A phenylalanine on one helix of the target, an HTH-type transcriptional regulator from Bradymonadales, sits ringed by side chains of a 68-residue minibinder. Every structure and outcome here is computed, and none rests on a binding measurement.

Target sequence: MRGYNYRTDDQDDAFDRLPAWESLVVEGVGEVIEFWGFKRNMGRVWGLLYLRDQPMSAAELQEALDLSKGAVSMITRDLEQWSVVERVRPAGQSIWHFVAKVDFVEMISRVLKEREQNLVERVKLGLADAERLAREAKADKAVIERIARMRRLADFMDQALSVFLRTARLDVSKTREVLK

Starting binder, the initial running best: ERRRWSELSRREKRRVHRRTRRELLKFFAREFRKMRDDGDVDDDEIDDYLQFKDLFMRGVDSFFDFLM

The two are predicted to dock like this:
Amino acid sequence: MRGYNYRTDDQDDAFDRLPAWESLVVEGVGEVIEFWGFKRNMGRVWGLLYLRDQPMSAAELQEALDLSKGAVSMITRDLEQWSVVERVRPAGQSIWHFVAKVDFVEMISRVLKEREQNLVERVKLGLADAERLAREAKADKAVIERIARMRRLADFMDQALSVFLRTARLDVSKTREVLK
Amino acid sequence: ERRRWSELSRREKRRVHRRTRRELLKFFAREFRKMRDDGDVDDDEIDDYLQFKDLFMRGVDSFFDFLM
Repeated sequence: MRGYNYRTDDQDDAFDRLPAWESLVVEGVGEVIEFWGFKRNMGRVWGLLYLRDQPMSAAELQEALDLSKGAVSMITRDLEQWSVVERVRPAGQSIWHFVAKVDFVEMISRVLKEREQNLVERVKLGLADAERLAREAKADKAVIERIARMRRLADFMDQALSVFLRTARLDVSKTREVLK
Repeated sequence: ERRRWSELSRREKRRVHRRTRRELLKFFAREFRKMRDDGDVDDDEIDDYLQFKDLFMRGVDSFFDFLM
């Protein structure tokens, strides 16, 4: 863990070393994000910004998280595309800083939403195609049924996840959703 | 405009958890009723769905416990 290209007298120890409790949170969020198949550093950067609740420059993020300039640039761009981080220019500053735009529940909801889209495309549709192709090839009936059960279970899981994501959101809707 | 989770009181957070549980249980109940009425789904497949429901609801409860 050595991010030393941007050290100055002013940034000594304050940004180079996370307190143990802060590191546990940052690394924990990174681990959760990685578990769901996204970049660990998206969770680490967002988590630090969220926890400190104040603007941080790219250089400050590099030092605090021991990340290269390129890594911070790529991760902040990814986070901006998800609308979970935004750029700001604090009063009296000439360079862009970053802030967390959403709280933790919204961040996790965004991760799960992205996973659901991938599940629909890769798993449900792939299993439906596999089932059709297996029937056309006159595969063993037991194998075809196993594929069909996998497809139905994947669809059931996707539907349950959709209900969870809709109801776990604090969305003020003009029309009451069927989920009430 | 959505309110942030951190802006909620503990009581409000518990309400979101209860609402989420209730809607999921209603969804599962509807789907299991369809399977019984349809007759196409054998008992072994229904057991798969029941096992998933149990695991999923445990995960939901753990998620909200973590966020409290």

That phenylalanine is target F156, and both binder helices lie across the greasy stretch running from it to target F164. Edited residues are always the binder's.

## Positions 8, 16 and 27

In what direction, if any, would L8→A, V16→T and F27→V move predicted binding? L8 has no steady partner, V16 touches target A168, and F27 covers target F156, Q159, A160 and V163.

Downward, by prediction. The pose shifts, T16 adds target L170, and V27 only grazes target Q159 and V163. Valine may be too short for this patch.

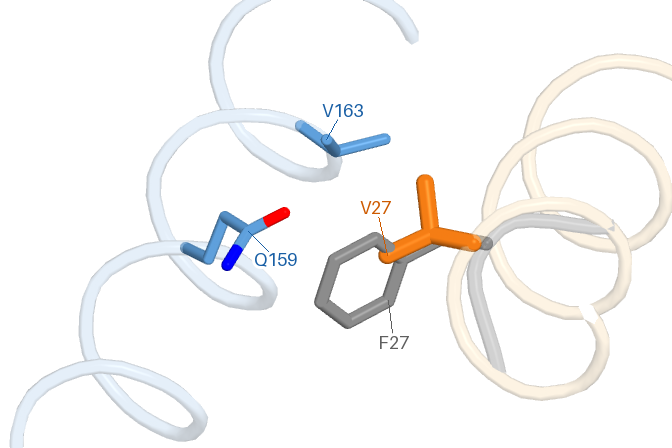
F27→V near target Q159 and V163, with the old binder overlaid on the new pose, the old side chain gray, the new orange and the target blue. In every panel, a dashed line is a polar contact in that particular model; the description keeps to bonds found in a majority of the models.

## Positions 24, 27, 44 and 64

Can we order L24→A, F27→Q, D44→E and F64→N without fear of losing modelled binding? L24 rests on target V163 and F164, beside F27's patch. D44 brushes target R149, and F64 brushes target F164 and A168.

No, predicted binding falls sharply. The mutant has no reliable placement, so its contacts are unknown. Removing three large hydrophobic side chains together is the likely cause.

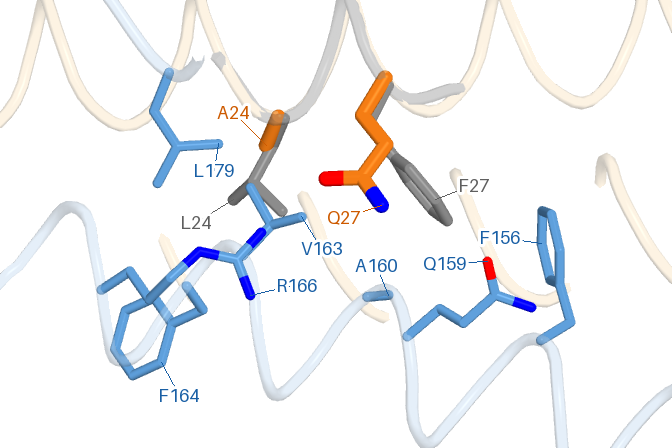
F27→Q and L24→A, overlaid on the earlier pose, near target F156, A160, V163 and F164.

## Positions 4, 45 and 66

Is the mutant with R4→Q, E45→Q and F66→Q predicted to bind better or worse than the running best? R4 hydrogen-bonds to the backbone of target K101, E45 forms a salt bridge with target R152, and F66 touches target F104.

Worse, in the prediction. Q4 loses its hydrogen bond, Q45 trades the salt bridge for a neutral hydrogen bond, and Q66 has no lasting contact. Any of these could contribute.

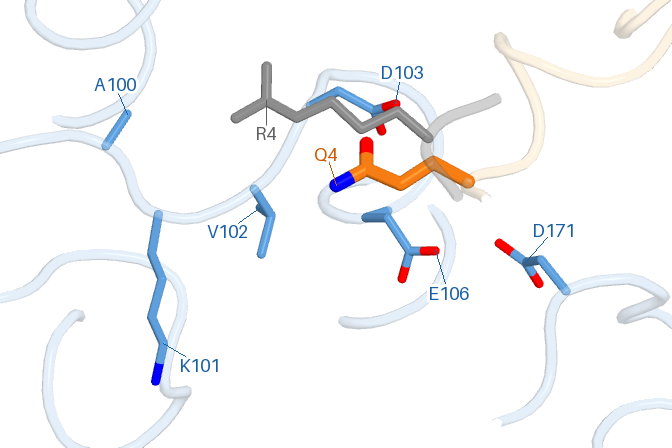
R4→Q near target K101, D103 and E106.

## Positions 2, 16, 19 and 49

Which way would R2→D, V16→I, R19→S and Y49→W move computed binding? R2 lies against the like-charged target R169, V16 touches target A168, R19 hydrogen-bonds to the backbone of target T167, and Y49 covers target L153 and F156.

Neither way; predicted binding stays put. The pose shifts, D2 and I16 make only glancing contact, and S19 lets go. W49 adds target R152, so small gains and losses may cancel.

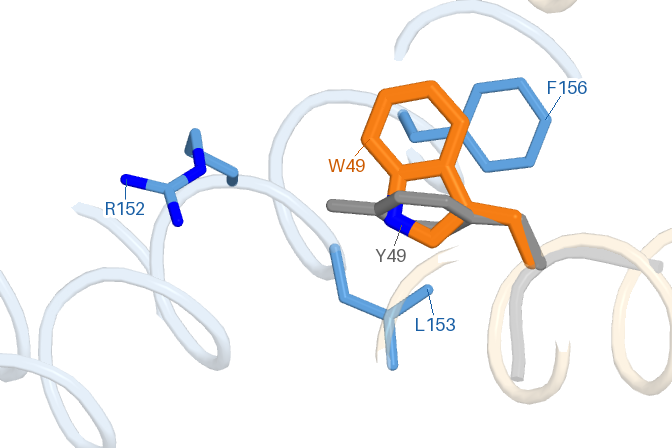
Y49→W near target R152, L153 and F156, with the old binder overlaid on the new pose.

## Positions 3, 19 and 26

Are R3→A, R19→Q and K26→Q safe to order? Of the three, only R19 holds the target steadily, at T167.

Yes, binding is expected to hold. A3 meets target R176, while neither glutamine finds a partner. R19's hydrogen bond appears dispensable.

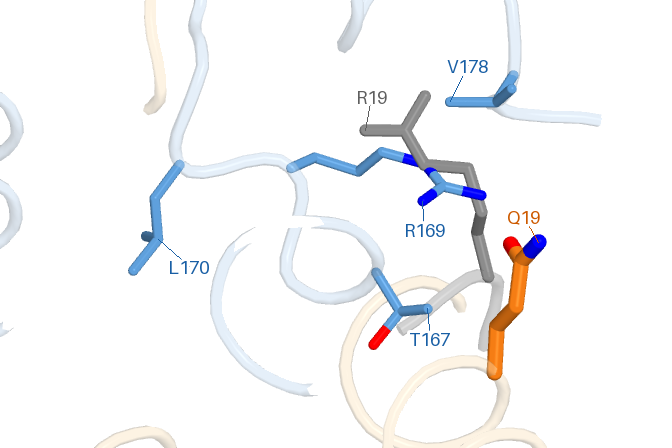
R19→Q near target T167, L170 and V178.

## Positions 3, 19 and 66

Would R3→S, R19→K and F66→L do better or worse than the running best? R3 is free, R19 bonds to target T167, and F66 touches target F104.

About the same, as modelled. K19 skims target T167, and L66 leaves target F104 to skim V32. That ring contact seems unnecessary here, at least with a hydrophobic replacement.

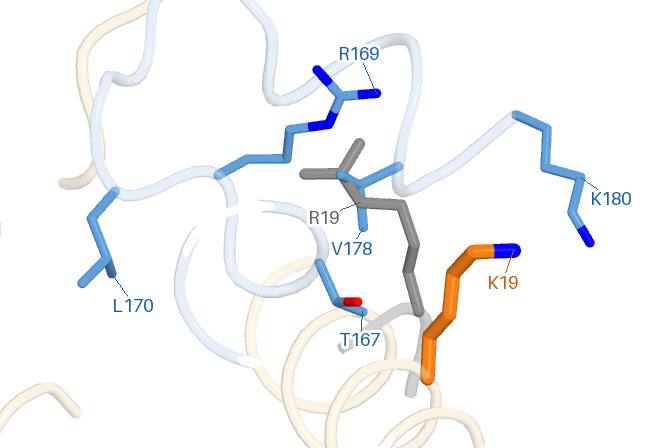
R19→K near target T167, R169 and L170.

## Positions 5 and 49

Where would W5→F and Y49→H take modelled binding? W5 leans on target V105 and bonds through its backbone to target D103; Y49 covers target L153 and F156.

Nowhere, by prediction. F5 touches target V105 and L170 without the backbone bond, and H49 keeps both partners. Smaller rings apparently suffice.

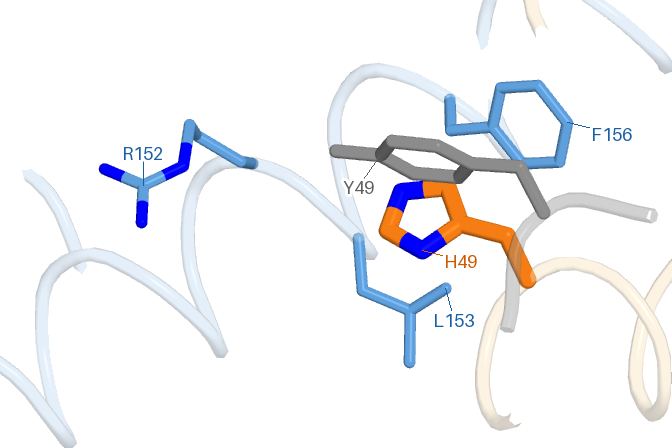
Y49→H near target R152, L153 and F156.

## Positions 8, 16, 27 and 49

Could we order L8→I, V16→I, F27→L and Y49→M without expecting to lose binding? L8 is free, V16 touches target A168, and both rings touch target F156 and its neighbours.

Yes, predicted binding holds steady. L27 gives up target F156 but keeps Q159, A160 and V163, while M49 spans target R152, L153 and F156. Neither position seems to need a ring if the side chain reaches far enough.

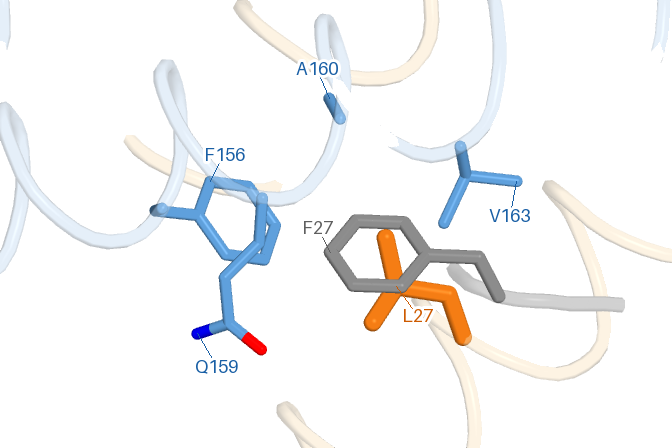
F27→L near target F156, Q159, A160 and V163.

## Positions 19, 49, 63 and 67

Is the mutant with R19→Y, Y49→H, F63→V and L67→A expected to bind better or worse? R19 bonds to target T167 and Y49 covers target L153 and F156. F63 touches target I108 and F164, and L67 touches target F104 and V105.

Better, as computed, and this mutant becomes the running best. Y19 lies on target T167 and V178, V63 meets target W36, and A67 keeps target F104. H49 retains its partners. The added tyrosine surface and smaller side chains may improve the fit, but no edit is isolated.

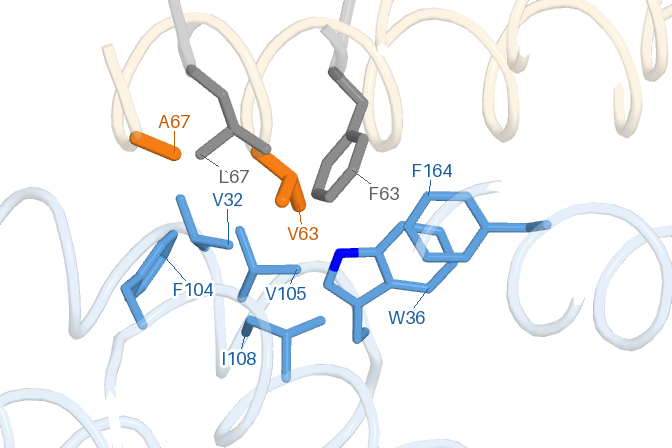
F63→V and L67→A near target W36, F104, I108 and F164.

## Positions 1 and 26

In what direction would E1→G and K26→R move computed binding? E1 touches target V172, and K26 has no steady partner.

In none, by prediction. Neither new residue engages the target, suggesting that the contact at the binder's tip matters little.

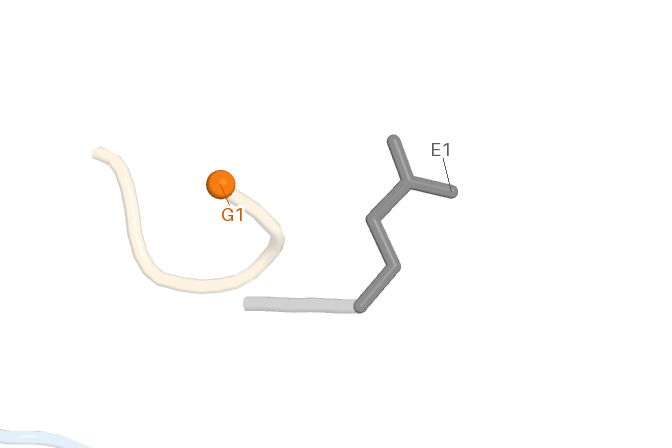
E1→G, with the old binder overlaid on the new pose and no target residue close enough to draw.

## Positions 45 and 52

Can we safely order E45→Q and F52→Y? E45 now forms salt bridges with target R149 and R152, and F52 sits on target F156, M157 and A160.

No, binding is predicted to drop. Q45 loses both bridges, and Y52 loses target A160. Both mutants carrying E45→Q fare worse, which points to the charge, though a hydroxyl may also suit this greasy spot poorly.

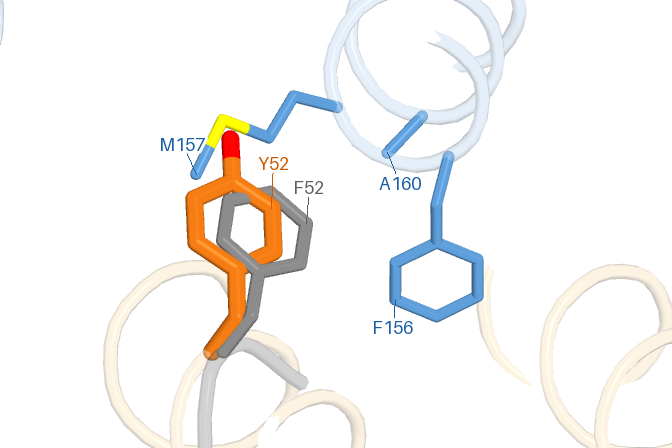
F52→Y near target F156, M157 and A160.

## Positions 5 and 27

Would W5→F and F27→M do better or worse than the running best? W5 holds target D103 and V105; F27 covers target F156, Q159, A160 and V163.

Better, as modelled, and both edits carry forward. F5 keeps its contacts, and binder S6 gains a hydrogen bond to target D103. M27 touches the same residues as leucine did, so contacts alone do not explain the gain; its flexibility may help.

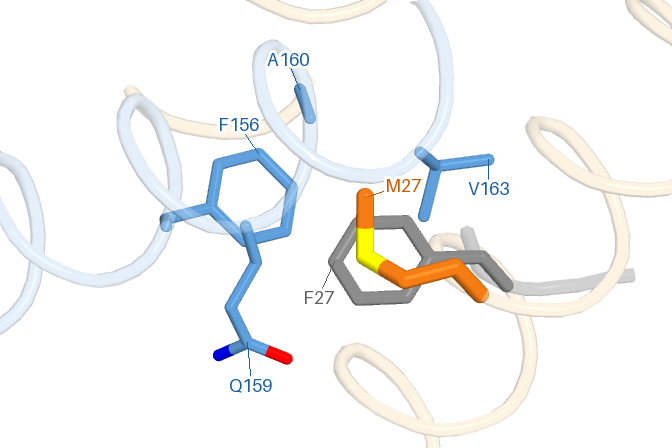
F27→M near target F156, Q159, A160 and V163.

## Positions 15, 55 and 62

Which way would R15→A, L55→R and S62→R move modelled binding? R15 hydrogen-bonds to the backbone of target L179 and K180, L55 touches target F35, and S62 grazes target V32.

Upward, by prediction, giving a new running best. A15 surrenders its bonds, but both arginines lie against target F35, and R55 also bonds to its backbone. Arginine's long stem and flat, charged tip plausibly suit an aromatic ring.

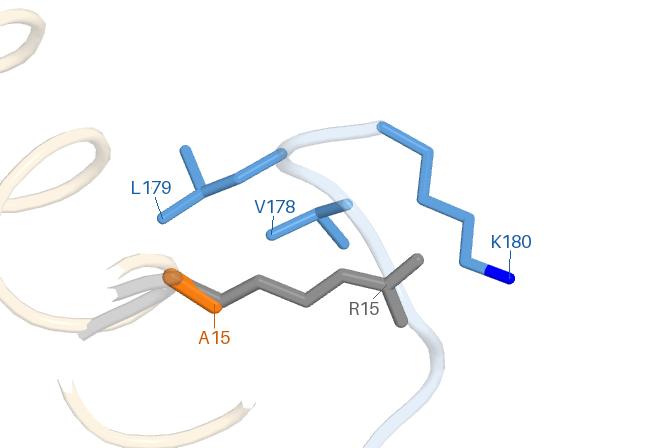
R15→A near target V178, L179 and K180.

## Positions 48 and 64

Can we order D48→E and F64→Y without worry? D48 currently has no steady partner, and F64 touches target A168.

Yes, binding is expected to improve, and both edits stay. E48 touches target L153 and forms a salt bridge with target R149, as binder D42 and E45 lose theirs to that arginine. Y64 settles on target F164. Glutamate's extra reach may help, as may the repositioned ring.

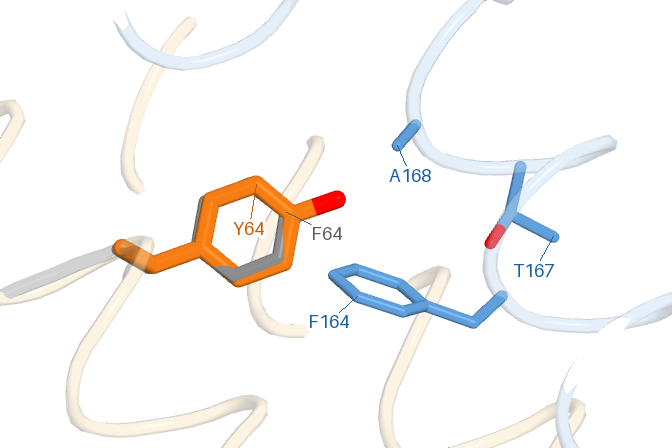
F64→Y near target F164, T167 and A168.

## Positions 22 and 59

Is the mutant with R22→D and G59→I predicted to bind better or worse? R22 is free, while G59 hydrogen-bonds through its backbone to target W36.

Far worse, as computed. D22 remains free. I59 presses on target F35 and W36, while binder R55 loses its bond to target F35 and binder V60 leaves target W36. The added bulk probably prevents the helix from approaching closely.

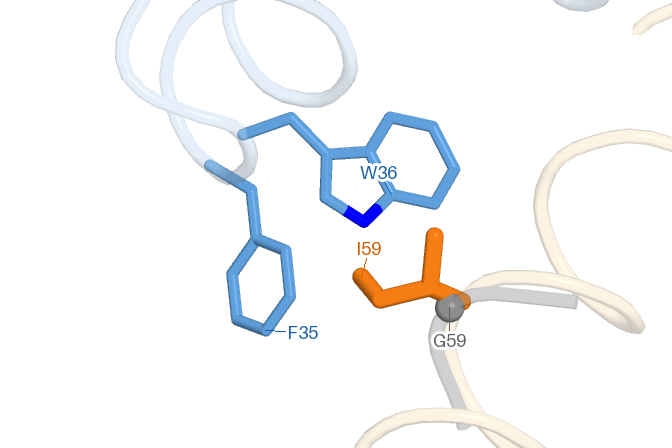
G59→I near target F35 and W36.

## Positions 6 and 63

In what direction would S6→Y and V63→L move computed binding? S6 bonds to target D103 through both backbone and side chain, and V63 nestles among target W36, F104, I108 and F164.

Steeply downward, by prediction. Y6 loses the side-chain bond, L63 keeps only target I108, and binder G59 and Y64 lose their holds on target W36 and F164. Leucine may fit this pocket poorly, echoing the earlier gain when phenylalanine gave way to valine, though Y6 could share the blame.

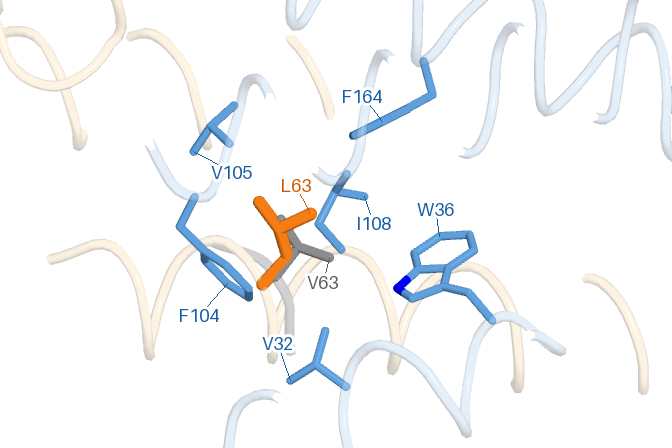
V63→L near target W36, F104, I108 and F164.

## What the target wants

The overall best is the mutant that introduces D48→E and F64→Y. It also carries W5→F, R15→A, R19→Y, F27→M, Y49→H, L55→R, S62→R, F63→V and L67→A. Its modelled interface is confident, and it is predicted to bind far better than the start.

Its sequence: ERRRFSELSRREKRAVHRYTRRELLKMFAREFRKMRDDGDVDDDEIDEHLQFKDRFMRGVDRVYDFAM

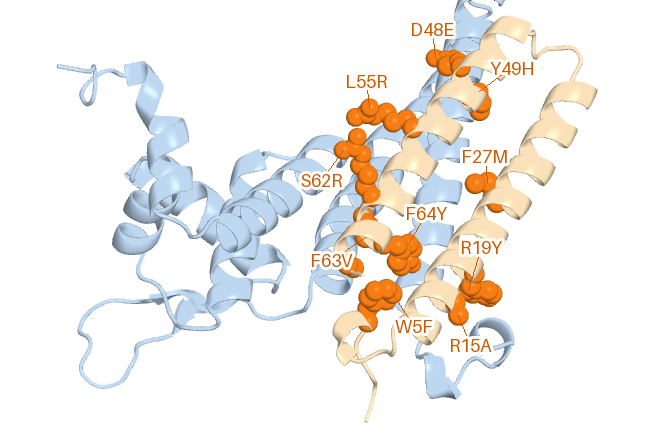
The whole final complex, with the target pale blue, the binder pale orange and side chains that differ from the start as orange spheres.

The predictions favor hydrophobic cover from target F156 to F164, supplied by binder L24, F28, F32, F52, F56 and Y64, with a long nonpolar side chain such as methionine at 27. Binder position 49 is permissive, and tyrosine suits 19.

Around target W36 they favor small side chains, binder G59 and V63, with binder R55 and R62 flanking target F35. At the edges, they favor glutamates at binder 45 and 48 facing target R152 and R149, and serine at binder 6 beside target D103.

They argue against stripping hydrophobic bulk from binder 24 and 27, neutralizing 45, or enlarging 59 and 63. Since every mutant combines edits, each of these preferences remains an inference.